# Tuning a minibinder against a prevent-host-death family protein

The target was a prevent-host-death family protein from Frankiaceae, or possibly a single domain of it. Its binding site lay mainly toward the C-terminal end, where a helical stretch ran into a long, proline-rich loop. The starting design was a 90-residue minibinder with three helices.

Target sequence: MVASAARVSFPYSDLLREPKRVLAFIDQGEAVELARRDGPNLRIELADRASDVEEALAITARILRATLHEPAAKQTLEHVLAEVFPWIELLPEHEQTECVTTLLRRLQAGAEAGVLAPFTQLVHEWRQTAAIHADPHLATELTRPLPGDGPELSPPL

Starting binder: MPYFINKQLMMLLKVFRNMPLTEEQQEKVDEVLRRLHNKIFAYLDEYQETDDEERKKELRKKMHDAIVEAYEELLELRKEFIEEWREARR

Here is the predicted structure of the unmutated complex.
């Protein structure tokens, strides 16, 4: 039970039609997801619960920053990233090296700044890059020849 | 990164890495790459969410079209930067 409690989901219109039903879940401390026809799902929860989560993340970032100042802990994290993100093995070896290097750099910078969203975005981007390599139709399409000029002039030195 | 899979685009990017670009010239290249980056990952997000094979085919073509567009913009920038370099030497 490390993740949040199971979320209850309603159409957005249920908040308008049956507000007491939706709010009863929120008052019990649960987050409620609202599905919209025309956009991303929304999440409603007590403000204090949202603030507690934000504080926990900030404390976690401070602990991570202190940990990454230890060279042994930093080196250990470099070795375990492929276990945390098993999709790294789908990347060609030179991209695996770049992935680990850039992820750790972004994680350390995020921990020092107390903002980890840029790190999670980079994780998402590398996972999607790995997915290209695992999908032959996509890899074939993206490697198709590009139209354009023939030999290009080199810049003068 | 997704555009590294296409060798023609990668080779063109290496040309820019070997050029002595001004800060303004580098920003123009970075803007092209930023737009390509944003388009590709938006298409990839939808690609992973859909089960519709016809939509997947469309998204693959859209991703390749985005690569083509960026490649053509970079080719134009390369021509522009070479001319600017020649004029600065005169």

Nothing was measured in the lab; all structures and outcomes were computational predictions.

In the starting model, the binder's N-terminal loop set Ile5 against target His133, Ala139, Leu142 and Thr143, while binder Asn6 and Gln8 hydrogen-bonded to the target's backbone. The binder's second helix lay along the target from His124 to Leu138, and its third followed the target from His137 into the loop, past Leu146 and Pro147.

Each mutant carried three changes, chosen by a script, and was compared with the parent, meaning the best design up to that point.

## 1. E72M + R78E + R89Q

This mutant ranked about level with the starting design, which remained the parent. In the binder's third helix, Glu72 had only grazed target Pro147, whereas methionine settled against it. Binder Arg78 had brushed the target loop; glutamate rested on target Pro151 and Glu152 and hydrogen-bonded to the backbone of Glu152 and Leu153. Binder position 89 stayed clear of the interface.

Binder Leu12 and Val15 also gained contacts with that loop, yet the broader interface brought no predicted benefit.

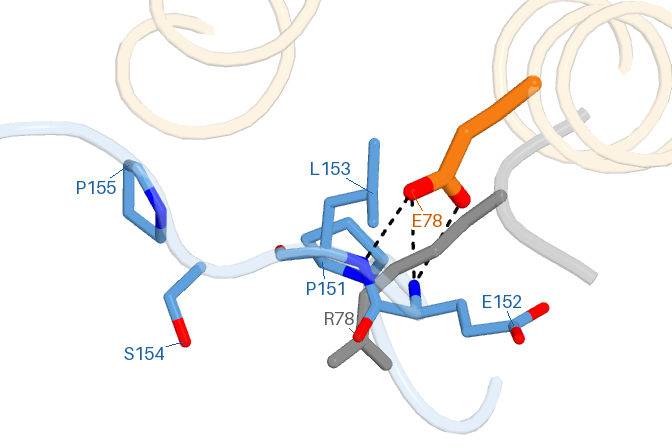
R78E beside target Pro151, Glu152 and Leu153, with the old side chain in gray, the new one in orange and target residues in blue. The close-ups each come from a single predicted structure, whose polar contacts are dashed; some don't hold up in repeat predictions, and the text doesn't count them.

## 2. N6H + R78F + I82F

These changes were predicted to be tolerated, without a gain, and were not kept. Binder Asn6 had hydrogen-bonded to the backbone of target Leu142 and Arg144. Histidine retained the Arg144 bond and lay along target Thr143 to Leu146. In the third helix, Phe78 found a nonpolar partner in target Leu153, while Phe82 only just reached target Pro156.

Meanwhile, binder Ile5 lost target Leu142 and binder Gln8 lost target Pro145, so gains and losses may have cancelled.

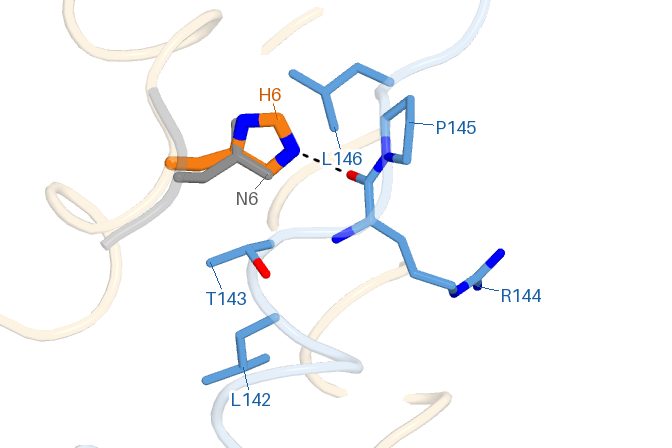
N6H alongside the target stretch from Leu142 to Leu146.

## 3. Q8M + L44E + Y71F

The mutant ranked far lower and was discarded. It could not be placed reliably on the target, leaving only the parent's contacts as clues. Binder Leu44, in the second helix, had rested against target Gln128 and Ile132, and glutamate would bring a charge to that partly nonpolar patch. Methionine could not supply the amide with which binder Gln8 had bonded to the backbone of target Leu146.

Y71F preserved the ring that had touched Leu146 and looked the mildest change, though none was tested alone.

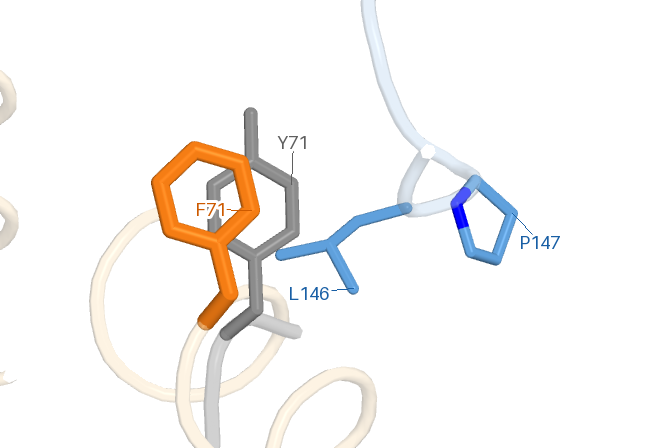
Y71F laid onto the parent's pose, near target Leu146 and Pro147.

## 4. P2L + H64Y + R78H

Little change in affinity was expected from this set, and the parent stayed. In the third helix, tyrosine kept most of binder His64's contacts, but lost target Leu142 and hydrogen-bonded to the backbone of target Pro145 instead of Arg144. Binder Pro2 had sat against target Ile132, which leucine merely skimmed. Binder His78 was as loosely engaged as the arginine before it.

With small gains and losses elsewhere, the interface seemed to have exchanged contacts of similar value.

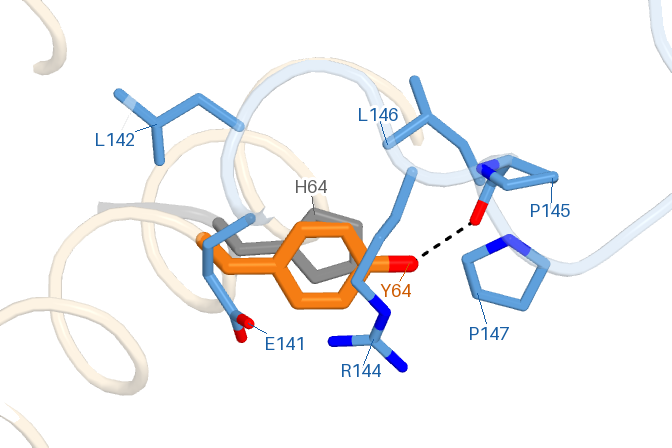
H64Y among target Glu141, Arg144, Pro145 and Leu146.

## 5. D45F + K61G + I82M

The ranking hardly moved, so these changes were left behind. Binder Asp45, in the second helix, had hydrogen-bonded to target His124 and Gln128, while phenylalanine made no lasting contact. Those bonds appeared dispensable, perhaps because water can satisfy exposed polar groups about as well as a partner can.

Both third-helix changes were peripheral. Position 61 grazed target Glu141 as either lysine or glycine, and Met82 gained only a faint contact with target Ser154.

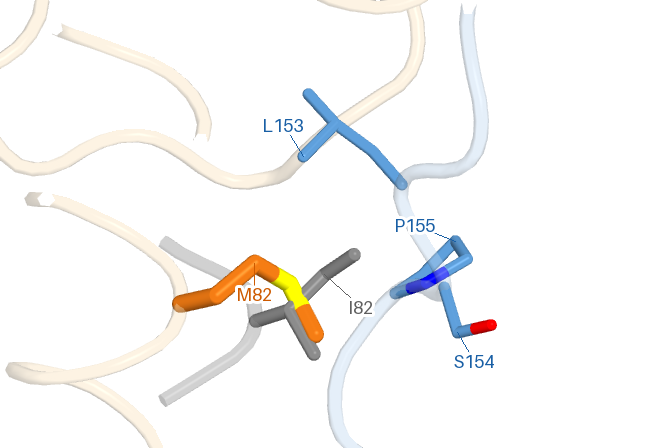
I82M near target Leu153, Ser154 and Pro155.

## 6. M1S + Q8E + Y71F

This combination was predicted to be tolerated but did not replace the parent. Serine largely gave up binder Met1's contact with target Trp126. Binder Glu8 lost glutamine's contact with target Pro145 but kept a modelled hydrogen bond to the Leu146 backbone, and binder Phe71 lay against Leu146 as tyrosine had.

The tyrosine hydroxyl therefore seemed unnecessary, which pointed to Q8M, L44E or their combination as the likelier trouble in mutant 3.

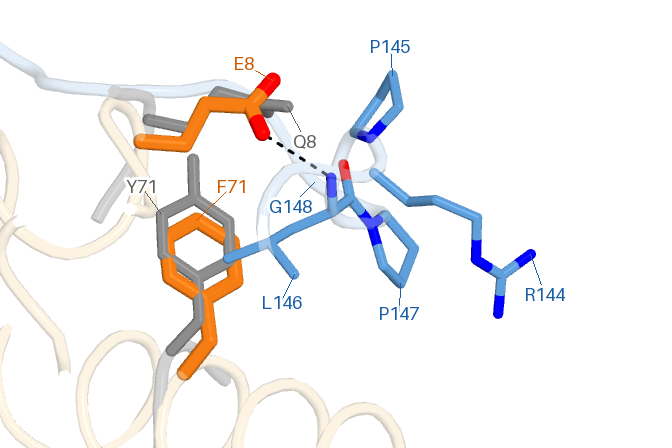
Q8E and Y71F around target Pro145, Leu146 and Pro147.

## 7. F16L + H37R + L44F

This mutant ranked higher and became the parent, carrying all three changes forward. In the binder's second helix, His37's hydrogen bond to target Glu125 became a salt bridge from the longer, positively charged arginine. Binder Phe44 kept leucine's contacts with target Gln128 and Ile132, and its larger ring also reached the nonpolar Ala131 and Leu138. Binder position 16 had no persistent contact before or after.

Charge pairing or fuller packing could have outweighed the loss of binder Pro2's contact with target Ile132 and binder Asp45's bond to target His124, but their shares could not be separated.

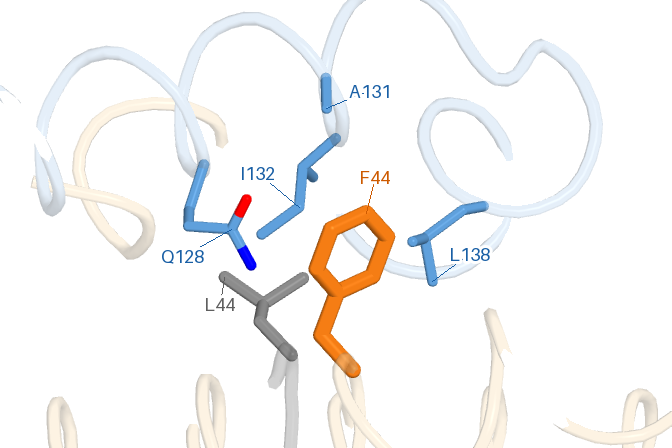
L44F with target Gln128, Ala131, Ile132 and Leu138.

## 8. L12V + F41H + M63D

Together these were predicted to be severely damaging, and the parent stood. No dependable model of the complex emerged. In the parent, binder Leu12 had touched target Leu153, binder Phe41 had covered target Glu125 and Gln128, and binder Met63 had leaned on target Leu138.

Each binder helix thus lost some nonpolar surface. M63D was a plausible culprit, since burying a carboxylate against leucine strips away its water without offering a polar partner.

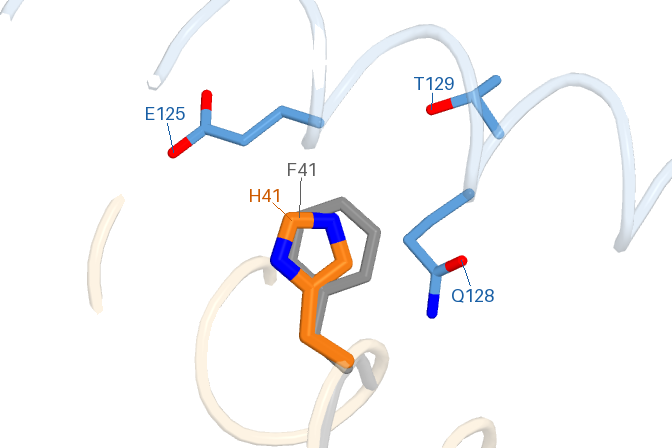
F41H laid onto the parent's pose, beside target Glu125, Gln128 and Thr129.

## 9. F41S + F44L + R78Q

These changes were expected to enhance affinity, and the mutant took over as parent. Binder Ser41 replaced phenylalanine's packing with side-chain and backbone hydrogen bonds to target Gln128. Position 44 returned to leucine and its smaller footprint on target Gln128 and Ile132. Binder Arg78 had by now engaged target Leu153 and the Ser154 backbone; glutamine instead lay against target Pro151 and Glu152, bonding to the latter's backbone.

Binder Met1 gained a backbone bond to target Glu98, and binder Pro2 met target Glu125 and Trp126, possibly using room vacated by Phe41. Binder Ile5 and His64 lost some contacts. No single change could claim the gain, but it evidently did not require Phe44.

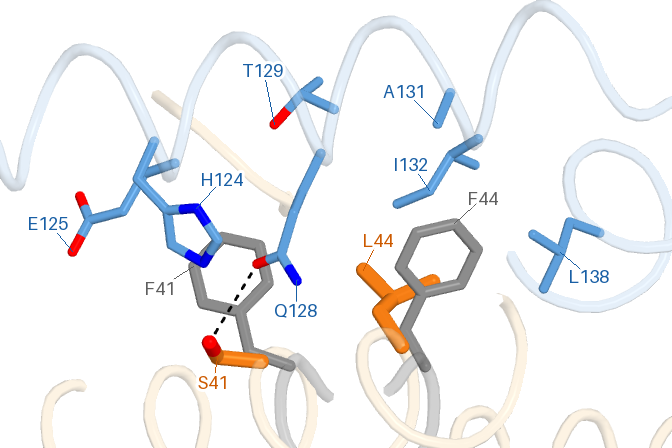
F44L and F41S facing target Glu125, Gln128 and Ile132.

## 10. M1S + I5V + Y71E

The mutant ranked far below its parent and was dropped, with no trustworthy placement on the target. Binder Tyr71 had rested on target Leu146. Phenylalanine had been tolerated there, but glutamate exchanged the ring for a charge, probably a poor match for leucine. Valine also shortened binder Ile5, which had fitted against target His133, Leu142 and Thr143.

M1S seemed less suspect, since binder Met1 had bonded to target Glu98 through its backbone and serine had been tolerated in mutant 6.

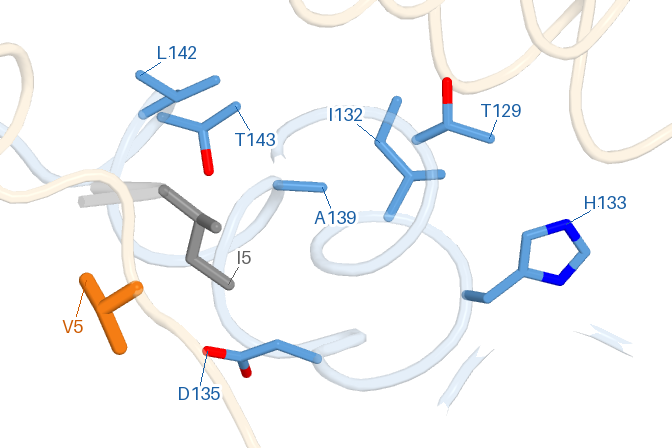
I5V amid target His133, Leu142 and Thr143.

## 11. I5E + I67A + Q78M

This set was expected to reduce affinity sharply and was rejected. The bound arrangement was too uncertain to show new contacts. Binder Ile5 and Ile67 had both touched target Leu142, with Ile67 also reaching target Leu146 from the third helix. Charging one and truncating the other plausibly dismantled a shared hydrophobic cluster.

Methionine at binder position 78 also lacked glutamine's amide for bonding to the backbone of target Glu152.

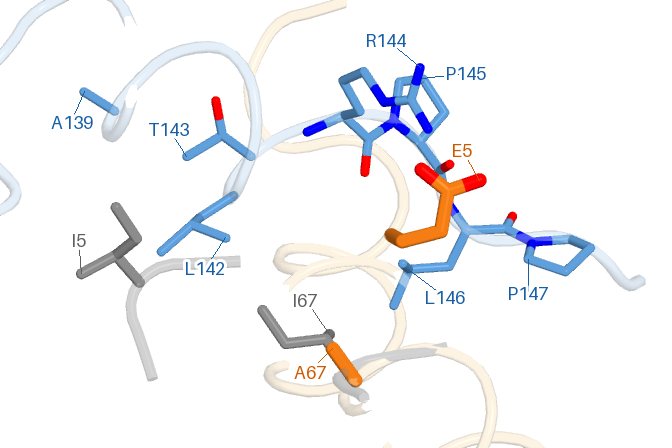
I5E and I67A laid onto the parent's pose, around target Leu142, Thr143 and Leu146.

## 12. Y47F + E72L + L75V

Predicted to be strongly damaging, these changes were not carried forward. Binder Tyr47, in the second helix, had touched target Asp135 and Leu138 and hydrogen-bonded to Asp135. Binder Leu75 had covered target Gly150 and Pro151, and binder Glu72 had brushed target Pro147.

In the mutant, the binder shifted position. Phe47 and Leu72 had no stable partners, Val75 only skimmed target Asp149, and binder Val15 and Met63 lost contacts too. Removing the tyrosine hydroxyl and shortening Leu75 may have loosened two separate anchors at once.

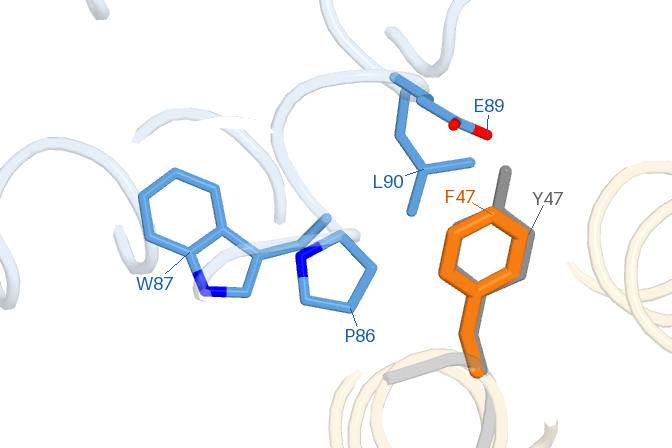
Y47F with the parent laid onto the mutant's pose, showing target Pro86, Trp87, Glu89 and Leu90.

## 13. N6E + R37N + L75V

This mutant ranked lower, so the parent was retained. Binder Glu6 touched target Thr143 and Leu146 but lacked asparagine's bonds to the target backbone. Binder Val75 lost leucine's hold on target Gly150 and Pro151. Binder Ile5, Gln8 and Val15 also shed contacts, although Met11 picked up target Pro151. R37N probably mattered little, because Arg37 only grazed target Glu125 in this parent, as did asparagine.

Valine's shorter reach, or a negative charge beside the target's backbone carbonyls, could have explained the decline.

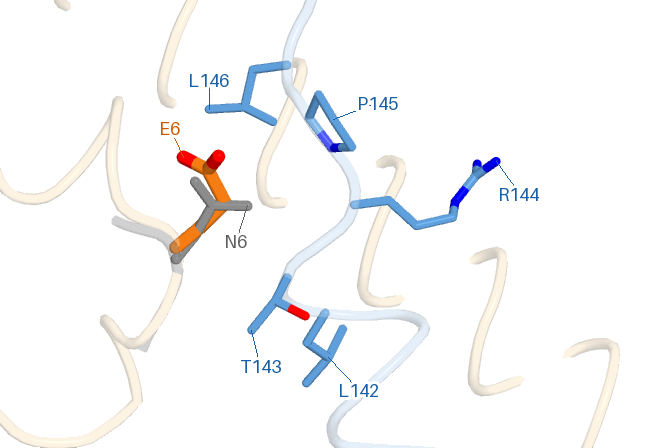
N6E next to target Leu142, Thr143, Arg144 and Leu146.

## 14. I5G + S41D + W85Y

Reduced affinity was expected here, and the mutant was set aside. Glycine left only glancing contacts where binder Ile5 had nestled against target His133, Leu142 and Thr143. Binder Asp41 still bonded to target Gln128 and added His124, while binder Tyr85 kept tryptophan's contact with target Leu157 and added Pro156. Binder Arg37 regained its salt bridge, but binder Tyr3 lost target Glu125 and Gln128.

The additions apparently failed to offset a loosened N-terminal loop. Still, removing the Ile5 side chain accompanied a smaller fall than in mutants 10 and 11, suggesting that their other changes had contributed.

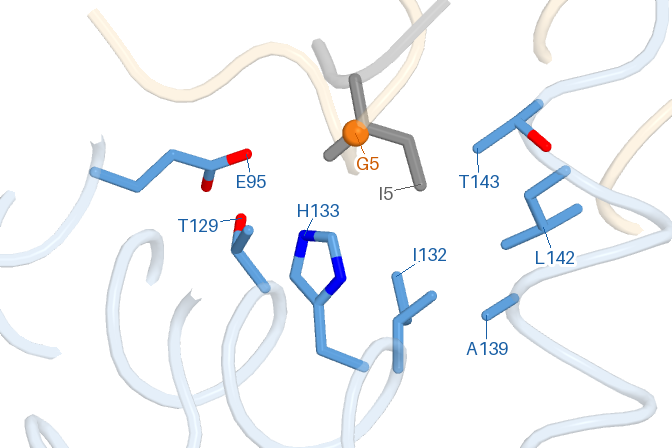
I5G with target Thr129, His133, Leu142 and Thr143.

## 15. N6S + H64R + W85Y

The mutant ranked on a par with the parent, which stayed in place. Binder Ser6 lost asparagine's backbone bonds and scarcely reached the target. Binder Arg64 kept histidine's packing against target Glu141 and Arg144 and bonded to the backbone of Arg144 and Pro145 instead of Glu141, but brought its positive charge close to that of Arg144. Binder Tyr85 touched target Leu157 as tryptophan had.

Asn6's bonds thus appeared expendable in this setting, and W85Y looked an unlikely cause of the decline in mutant 14.

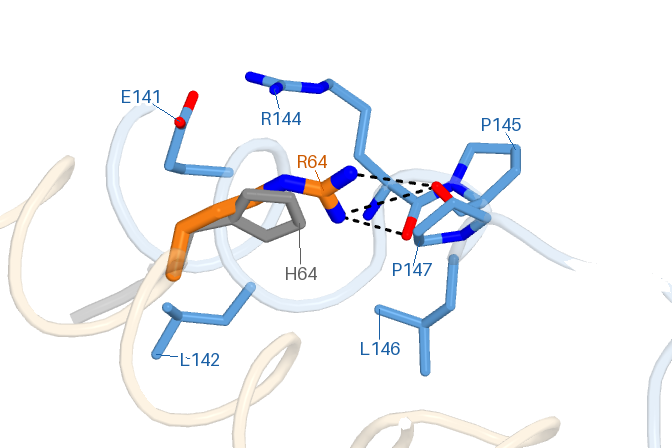
H64R beside target Glu141, Arg144 and Pro145.

## The final design

Mutant 9 was the best design overall, ranking above the start with a confidently predicted interface. It carried F16L + H37R + F41S + R78Q, position 44 having returned to leucine.

Final binder: MPYFINKQLMMLLKVLRNMPLTEEQQEKVDEVLRRLRNKISAYLDEYQETDDEERKKELRKKMHDAIVEAYEELLELQKEFIEEWREARR

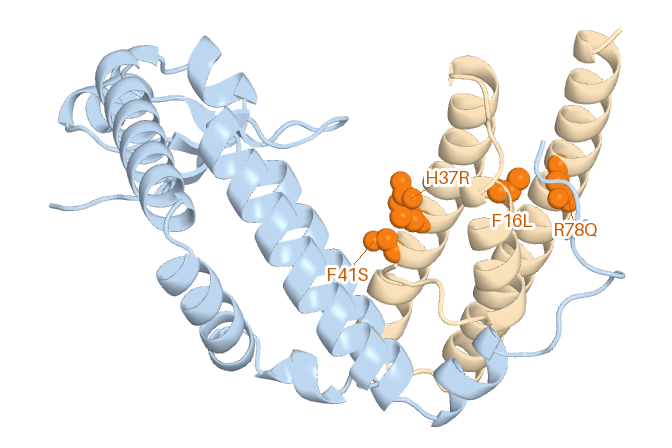
The whole final complex, with the target in pale blue, the binder in pale orange and the side chains that differ from the start as orange spheres.

## What this target wanted from a binder

The predictions favored hydrophobic side chains against target Ile132, Leu138, Leu142 and Leu146. The binder supplied these with Ile5, leucine or phenylalanine at 44, Met63, Ile67 and an aromatic ring at 71. Binder Tyr47 added a hydrogen bond to target Asp135, and binder Leu75 had the reach to cover target Gly150 and Pro151.

Around that core, the top-ranked combination used neutral hydrogen-bonding groups, with binder Ser41 facing target Gln128 and binder Gln78 meeting the backbone of target Glu152. Binder positions 45, 64, 78 and 85 accepted alternatives, and extra peripheral contacts did not reliably raise the ranking.

Because changes came in groups, each preference remained an inference. The clearest pattern was that the predictions disfavored mutants placing acidic residues at binder positions 5, 44, 63 or 71, or trimming the nonpolar side chains at 5, 67 or 75.